# Fitting a minibinder to an archaeal HPt domain

An exposed methionine marks this site on an archaeal HPt domain-containing protein. It belongs to a hydrophobic patch on a helical surface, bordered by charged side chains.

Target: MSDEFIKVSTQEINEEIALIKKILESCNTDSDISKNSQDIEGHIHKIKGLAPMMGKPGIGEIAALNDTLLNHIMEGQNMEGILTILTESTVFMTNSMNGHEQNTNELKQKMETNYSKYLD

Starting binder, 66 residues: SIIERLLELFLYGLEVNGIEFKYVDYDKFADELREAVEGKDRTKEQSYRIFFKQFRKFLRIAWKKQ

Predicted starting complex, target first:
């Protein structure tokens, strides 16, 4: 993969993470996530498809789970704890993009345990 | 050419995202990409950002079918 592709894809992913963080800073409750779910999902979806192409499949997996949950929220489902989950997800993505190893399975299992009827 | 590179990148993107080729309209993707990039005075960075936008569009469609 070319150095310029990696540079541009890194910029794209980091831009989307920053936009999600900005939205989450304005959120105080899980219902605030519901209010912003379409905007957050748009940013998550951009990360989901791109991260595997730049050698970050763990980010891709977390983004895919976030995307599934956000689509259910946009359909009217309530998800207790979703603000915390999305906050943890953006911390995971940020640390991974900075080259810090993250436990992908721990966060995946937390989402699967909390939201099993929406993920399986 | 840049177009050939981007089309190869599209196929790679499908592979790493687990998208089967039958769920994407490759010819339409190629036509839209050429229209947006070919014959324009674009930097490599601009071409990659156009590629990412088109790639996400086609992935969203493919995911709904899969």
């Amino acid at each position: 993969m070319s150095d310029e592709f990696i540079k541009v894809s890194t910029q794209e992913i980091n831009e989307e993470i920053a936009l999600i963080k900005k939205i989450l800073e304005s959120c105080n409750t899980d219902s605030d996530i519901s209010k912003n779910s379409q905007d957050i999902e748009g940013h998550i979806h951009k990360i989901k498809g791109l991260a595997p192409m730049m050698g970050k499949p763990g980010i891709g997996e977390i983004a895919a789970l976030n995307d599934t949950l956000l689509n259910h929220i946009m359909e009217g489902q309530n998800m207790e704890g979703i603000l915390t989950i999305l906050t943890e997800s953006t911390v995971f993505m940020t640390n991974s993009m900075n080259g810090h190893e993250q436990n992908t399975n721990e966060l995946k299992q937390k989402m699967e345990t909390n939201y099993s009827k929406y993920l399986d | 050419s840049i177009i050939e590179r981007l089309l190869e990148l599209f196929l790679y993107g499908l592979e790493v995202n687990g998208i089967e080729f039958k769920y994407v309209d490759y010819d339409k993707f190629a036509d839209e990409l050429r229209e947006a990039v070919e014959g324009k005075d674009r930097t490599k960075e601009q071409s990659y950002r156009i590629f990412f936008k088109q790639f996400r569009k086609f992935l969203r469609i493919a995911w709904k079918k899969q």

That methionine, target M53, meets both helix 1 and helix 3 of the binder. Helix 3 runs across the site, from target E4 and V8 to H45 and K48. Each variant is compared with its parent, the best design so far. Every structure and binding effect here is computed rather than measured.

## V16→I and F55→R

Binder V16, on helix 1, rests against target P52 and M53, while F55 reaches M53 from helix 3. For this variant, the predicted interface is far weaker. I16 keeps both contacts, but R55 trades M53 for a hydrogen bond to the target's G49 backbone. A charge may sit badly beside this patch, though neither change is isolated.

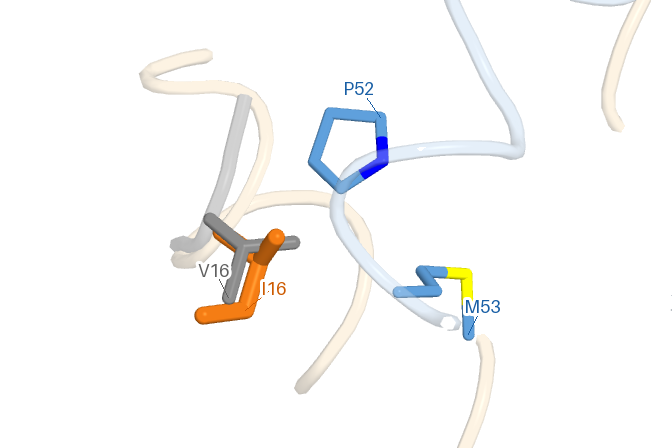
V16→I beside target P52 and M53, with the old side chain gray, the new one orange and target residues blue. Here and below, any dashes link polar atoms that lie close in one sampled model; some don't hold up in repeat predictions, and the text doesn't count them.

## F55→I

Here binder F55, lying against target M53, changes alone. The parent is expected to remain much the better binder. I55 still touches M53, so the contacts explain little; perhaps a β-branched side chain fits this helical position poorly.

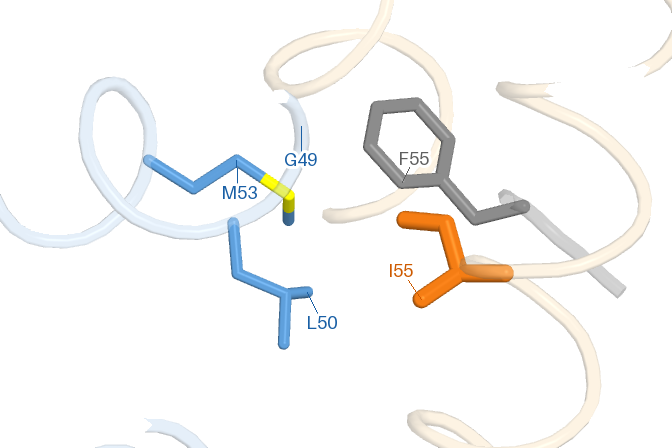
F55→I with target G49, L50 and M53.

## F52→L and R60→K

On helix 3, F52 covers target F5, V8, S9, E12 and L50, while R60 pairs with target E41 and leans on H45. The prediction has this variant binding about as well as the parent. L52 keeps F5, E12 and L50, and K60 loses the salt bridge. Either both changes are mild or they offset each other.

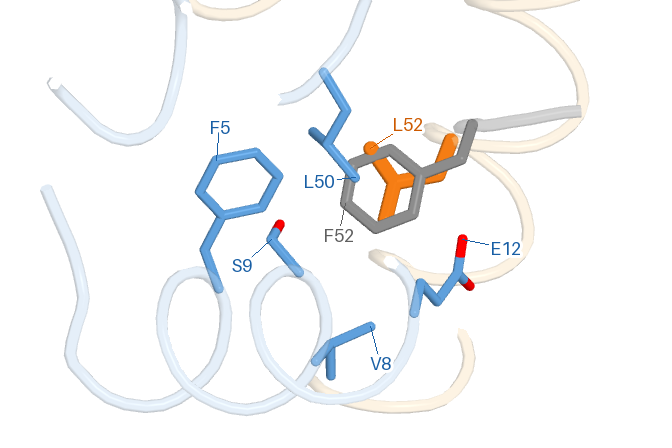
F52→L among target F5, V8, S9, E12 and L50.

## R49→Y and L59→Y

Binder R49, on helix 3, forms salt bridges with target E12 and E15 and a hydrogen bond with Q11. Further along, L59 grazes target G49. The modelled interface is far worse. Y59 gains contact with target H45 and G49, but Y49 merely rests on E12, and helix 1 loses contacts. The missing charge pairs are a plausible cause.

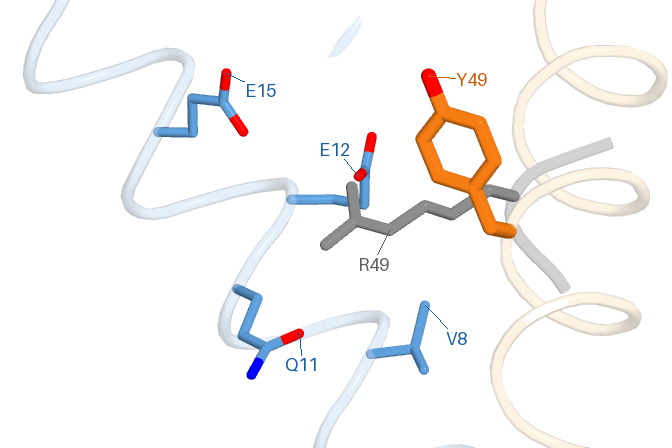
R49→Y facing target V8, Q11, E12 and E15.

## R49→N and F51→A

These changes replace the binder arginine paired with target E12 and E15, and a helix 3 ring touching target M53. The parent is predicted to bind far better. The variant finds no reliable placement, so its contacts cannot tell us why.

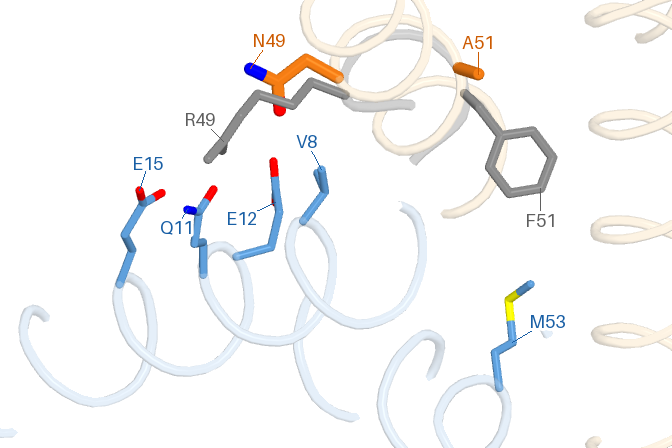
R49→N and F51→A laid onto the parent's pose, near target V8, Q11, E12, E15 and M53.

## R5→E and R42→L

Neither binder R5, on helix 1, nor R42, in a loop, touches the target consistently. According to the prediction, this variant binds better, and it becomes the parent. E5 brushes target S2, binder F51 gains target F5, and R49 loses its hydrogen bond to target Q11. These small shifts do not clearly explain the gain.

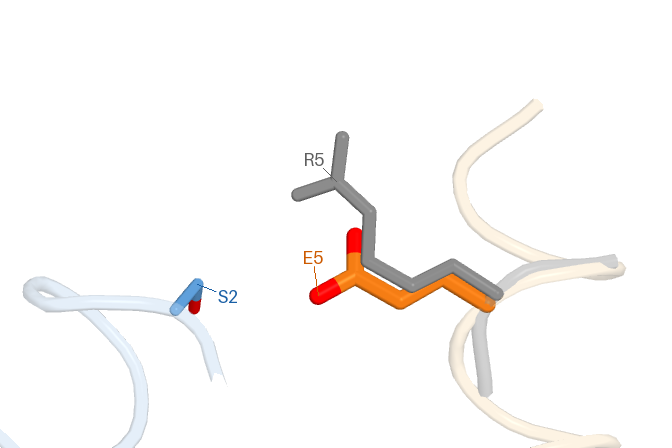
R5→E near target S2.

## L9→M and V16→A

On helix 1, L9 contacts target M1, F5 and M53, and V16 contacts target P52 and M53. The computed interface is about as good as the parent's, and the parent stays. M9 loses M53, while A16 keeps both partners. New contacts from neighbouring binder residues may compensate.

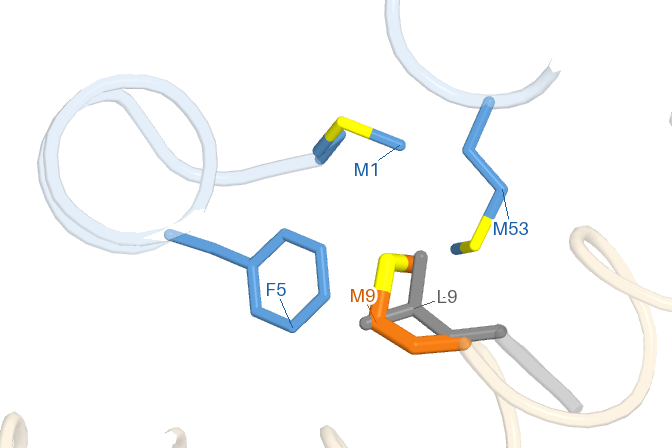
L9→M with target M1, F5 and M53.

## Y48→M and R49→H

Binder Y48 hydrogen-bonds to target S2 and lies across E4, F5 and V8; its neighbour R49 touches V8 and pairs with E12 and E15. With both replaced, predicted binding falls far below the parent's. M48 keeps only F5 and V8, and H49 offers a hydrogen bond to E12 in place of the salt bridges. Either loss could matter.

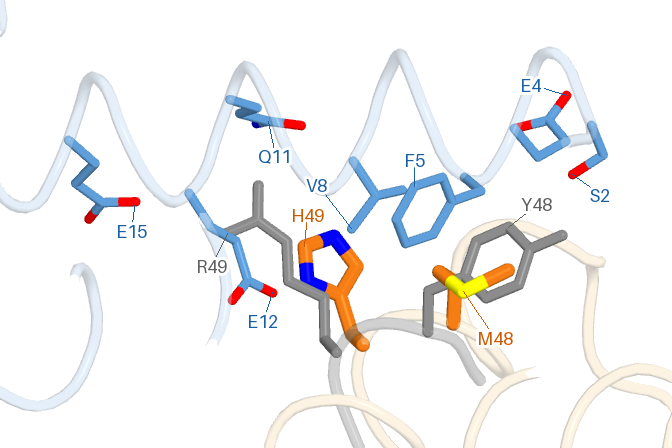
Y48→M and R49→H against target S2, E4, F5, V8, Q11, E12 and E15.

## R49→Y

Binder R49, the partner of target V8, E12 and E15, now changes alone. The variant is predicted to bind worse than the parent. Y49 retains V8 but loses both glutamates, with no other contacts altered, which suggests that arginine's charge and reach are what count.

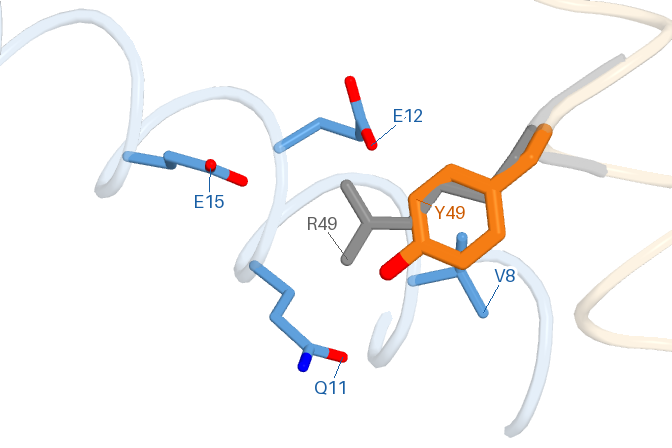
R49→Y beside target V8, Q11, E12 and E15.

## E5→N and E45→F

Binder E5 only skims target S2, while E45, early in helix 3, sits against target V8. For this pair, the modelled interface is far weaker. No dependable pose emerges, leaving both the cause and the responsible change uncertain.

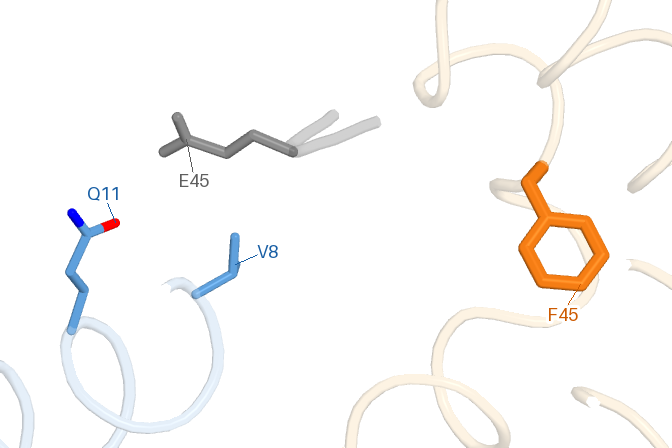
E45→F laid onto the parent's pose, near target V8 and Q11.

## R49→Y and R60→G

Both binder arginines form salt bridges, R49 with target E12 and E15, and R60 with target E41. Replacing them is expected to leave the parent far ahead. Y49 touches V8 and E12 without pairing charges, and G60 makes no lasting contact. The drop exceeds that for R49→Y alone, perhaps because R60's contacts are gone or because glycine loosens the helix.

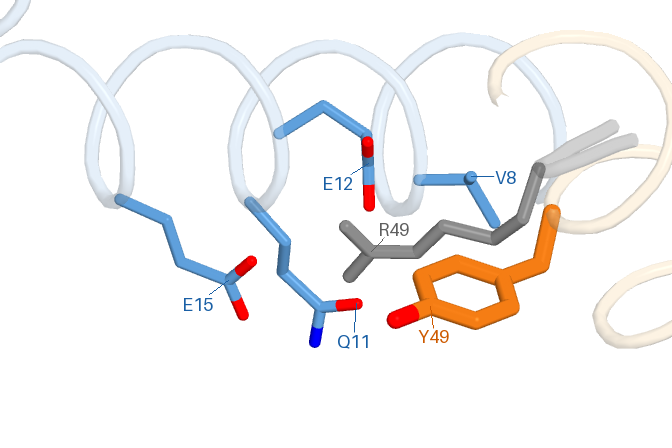
R49→Y with target V8, Q11, E12 and E15.

## F55→L and R60→H

In this parent, F55 lies on target G49 and M53, and R60 engages target E41 and H45. The prediction puts the variant's binding far below the parent's. The binder shifts: L55 moves to target L50, H60 scarcely reaches target K46, and binder Y12 leaves target M1 and M53. Either change might drive the rearrangement.

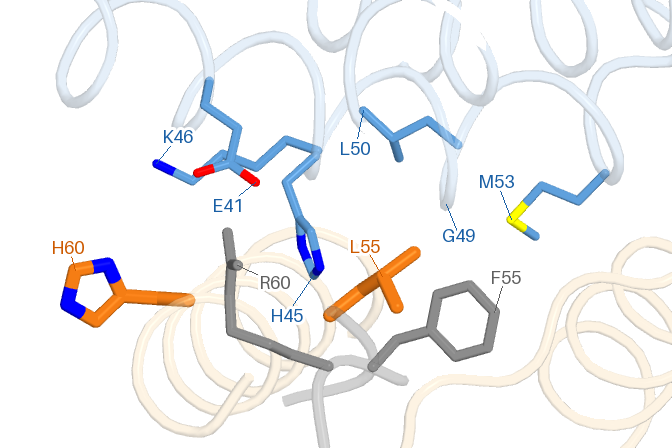
F55→L and R60→H with target E41, H45, K46, G49, L50 and M53.

## K44→A

Binder K44, near the start of helix 3, rests against target E4. The predicted interface is essentially as strong with alanine, and the parent is kept. A44 hardly reaches E4, so this peripheral contact seems dispensable.

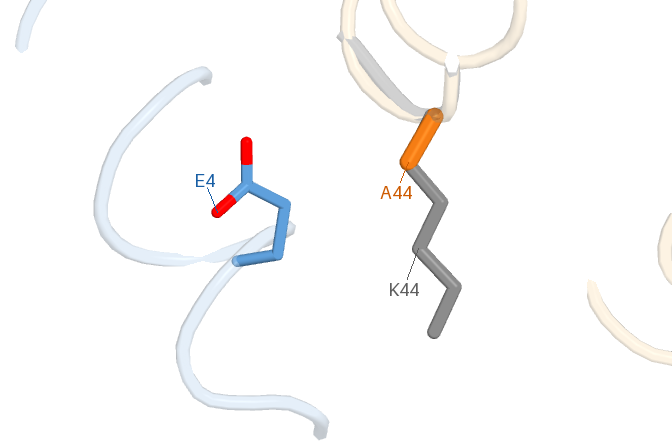
K44→A next to target E4.

## F55→A

This change removes the binder ring covering target G49 and M53. The variant is expected to roughly match the parent and is not carried forward. A55 has no stable target contact. Apparently, leaving this space empty costs less than filling it with an ill-fitting side chain, although isoleucine was tried in an earlier parent.

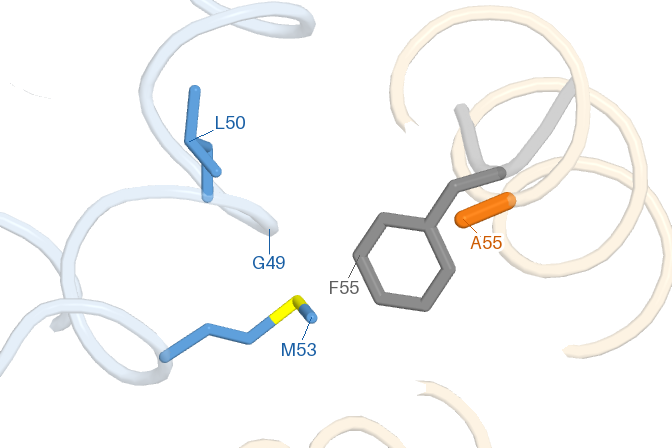
F55→A near target G49, L50 and M53.

## F52→L

Binder F52, spanning target F5, V8, S9, E12 and L50, now changes with R60 intact. The variant is predicted to bind better and becomes the parent. L52 keeps F5, E12 and L50, and binder R49 regains its hydrogen bond to target Q11. The smaller side chain may let helix 3 seat more comfortably, a benefit that R60→K may have masked earlier.

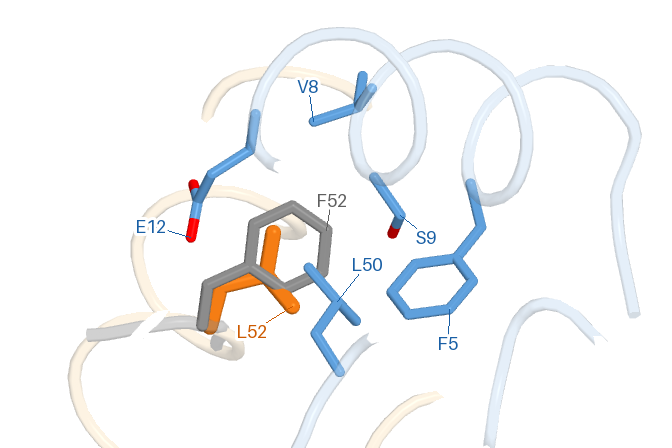
F52→L against target F5, V8, S9, E12 and L50.

## F55→Y and R56→D

Binder F55 covers target G49 and M53. Its neighbour R56 pairs with target E12 and makes a backbone hydrogen bond with H45, but lies close to the positive K46. The computed interface is stronger, and both changes carry forward. Y55 keeps the ring's contacts and adds a hydrogen bond to the G49 backbone. D56 gives up E12, hydrogen-bonds to H45 and touches K46. Relief of charge repulsion, the new tyrosine bond, or both could explain the gain.

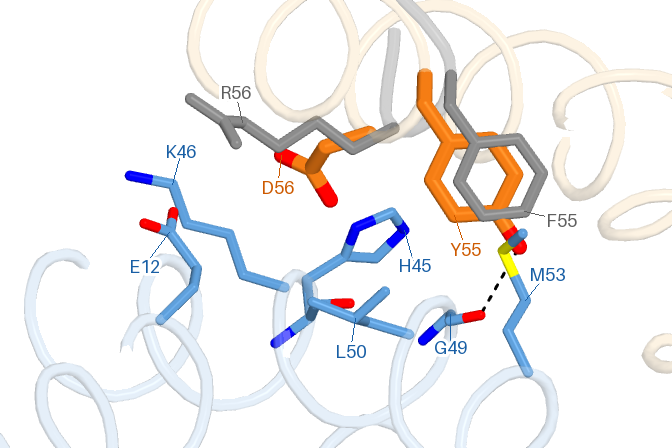
F55→Y and R56→D with target E12, H45, K46, G49, L50 and M53.

## I3→M and Y55→Q

Binder I3, on helix 1, has no regular target contact, while Y55 bonds to target G49 and touches M53. With these changes, predicted binding about equals the parent's, so the parent stays. M3 gains no steady contact, and Q55 only brushes target G49, L50 and M53. This hints that the tyrosine is optional and that D56 contributed to the previous gain.

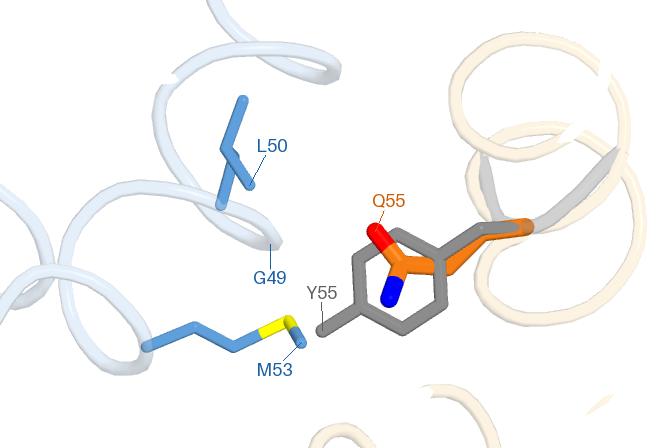
Y55→Q beside target G49, L50 and M53.

## What this target wants

The best design overall carries R5→E, R42→L, F52→L, F55→Y and R56→D, and is predicted to bind far better than the start, with a confidently modelled interface.

Final binder: SIIEELLELFLYGLEVNGIEFKYVDYDKFADELREAVEGKDLTKEQSYRIFLKQYDKFLRIAWKKQ

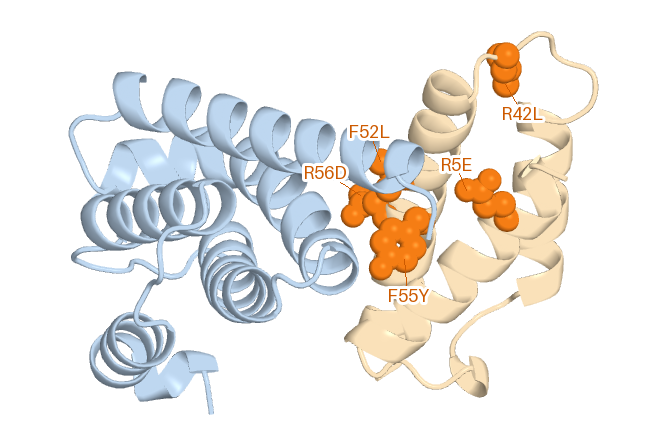
The final complex, with the target pale blue, the binder pale orange and side chains that differ from the start as orange spheres.

The predictions favor a hydrophobic centre with matched charges around it. Binder L9, Y12 and V16 cover target M1, F5, P52 and M53, while binder Y48, F51 and L52 gather around target F5. Leucine is preferred to phenylalanine at 52 despite touching less. Binder N17 bonds to the target's G49 backbone and W63 lies on target H45, K48 and G49, though neither was varied.

At the edges, the predictions favor arginine at 49, facing target E12 and E15, and probably at 60, facing target E41. Every variant lacking R49 fares worse. Aspartate at 56, beside target K46, is favored together with tyrosine at 55.

Position 55 also tolerates alanine or glutamine, but isoleucine is best avoided. Arginine and leucine there are suspect, as are Y48→M and E45→F, although each was tried only alongside another change.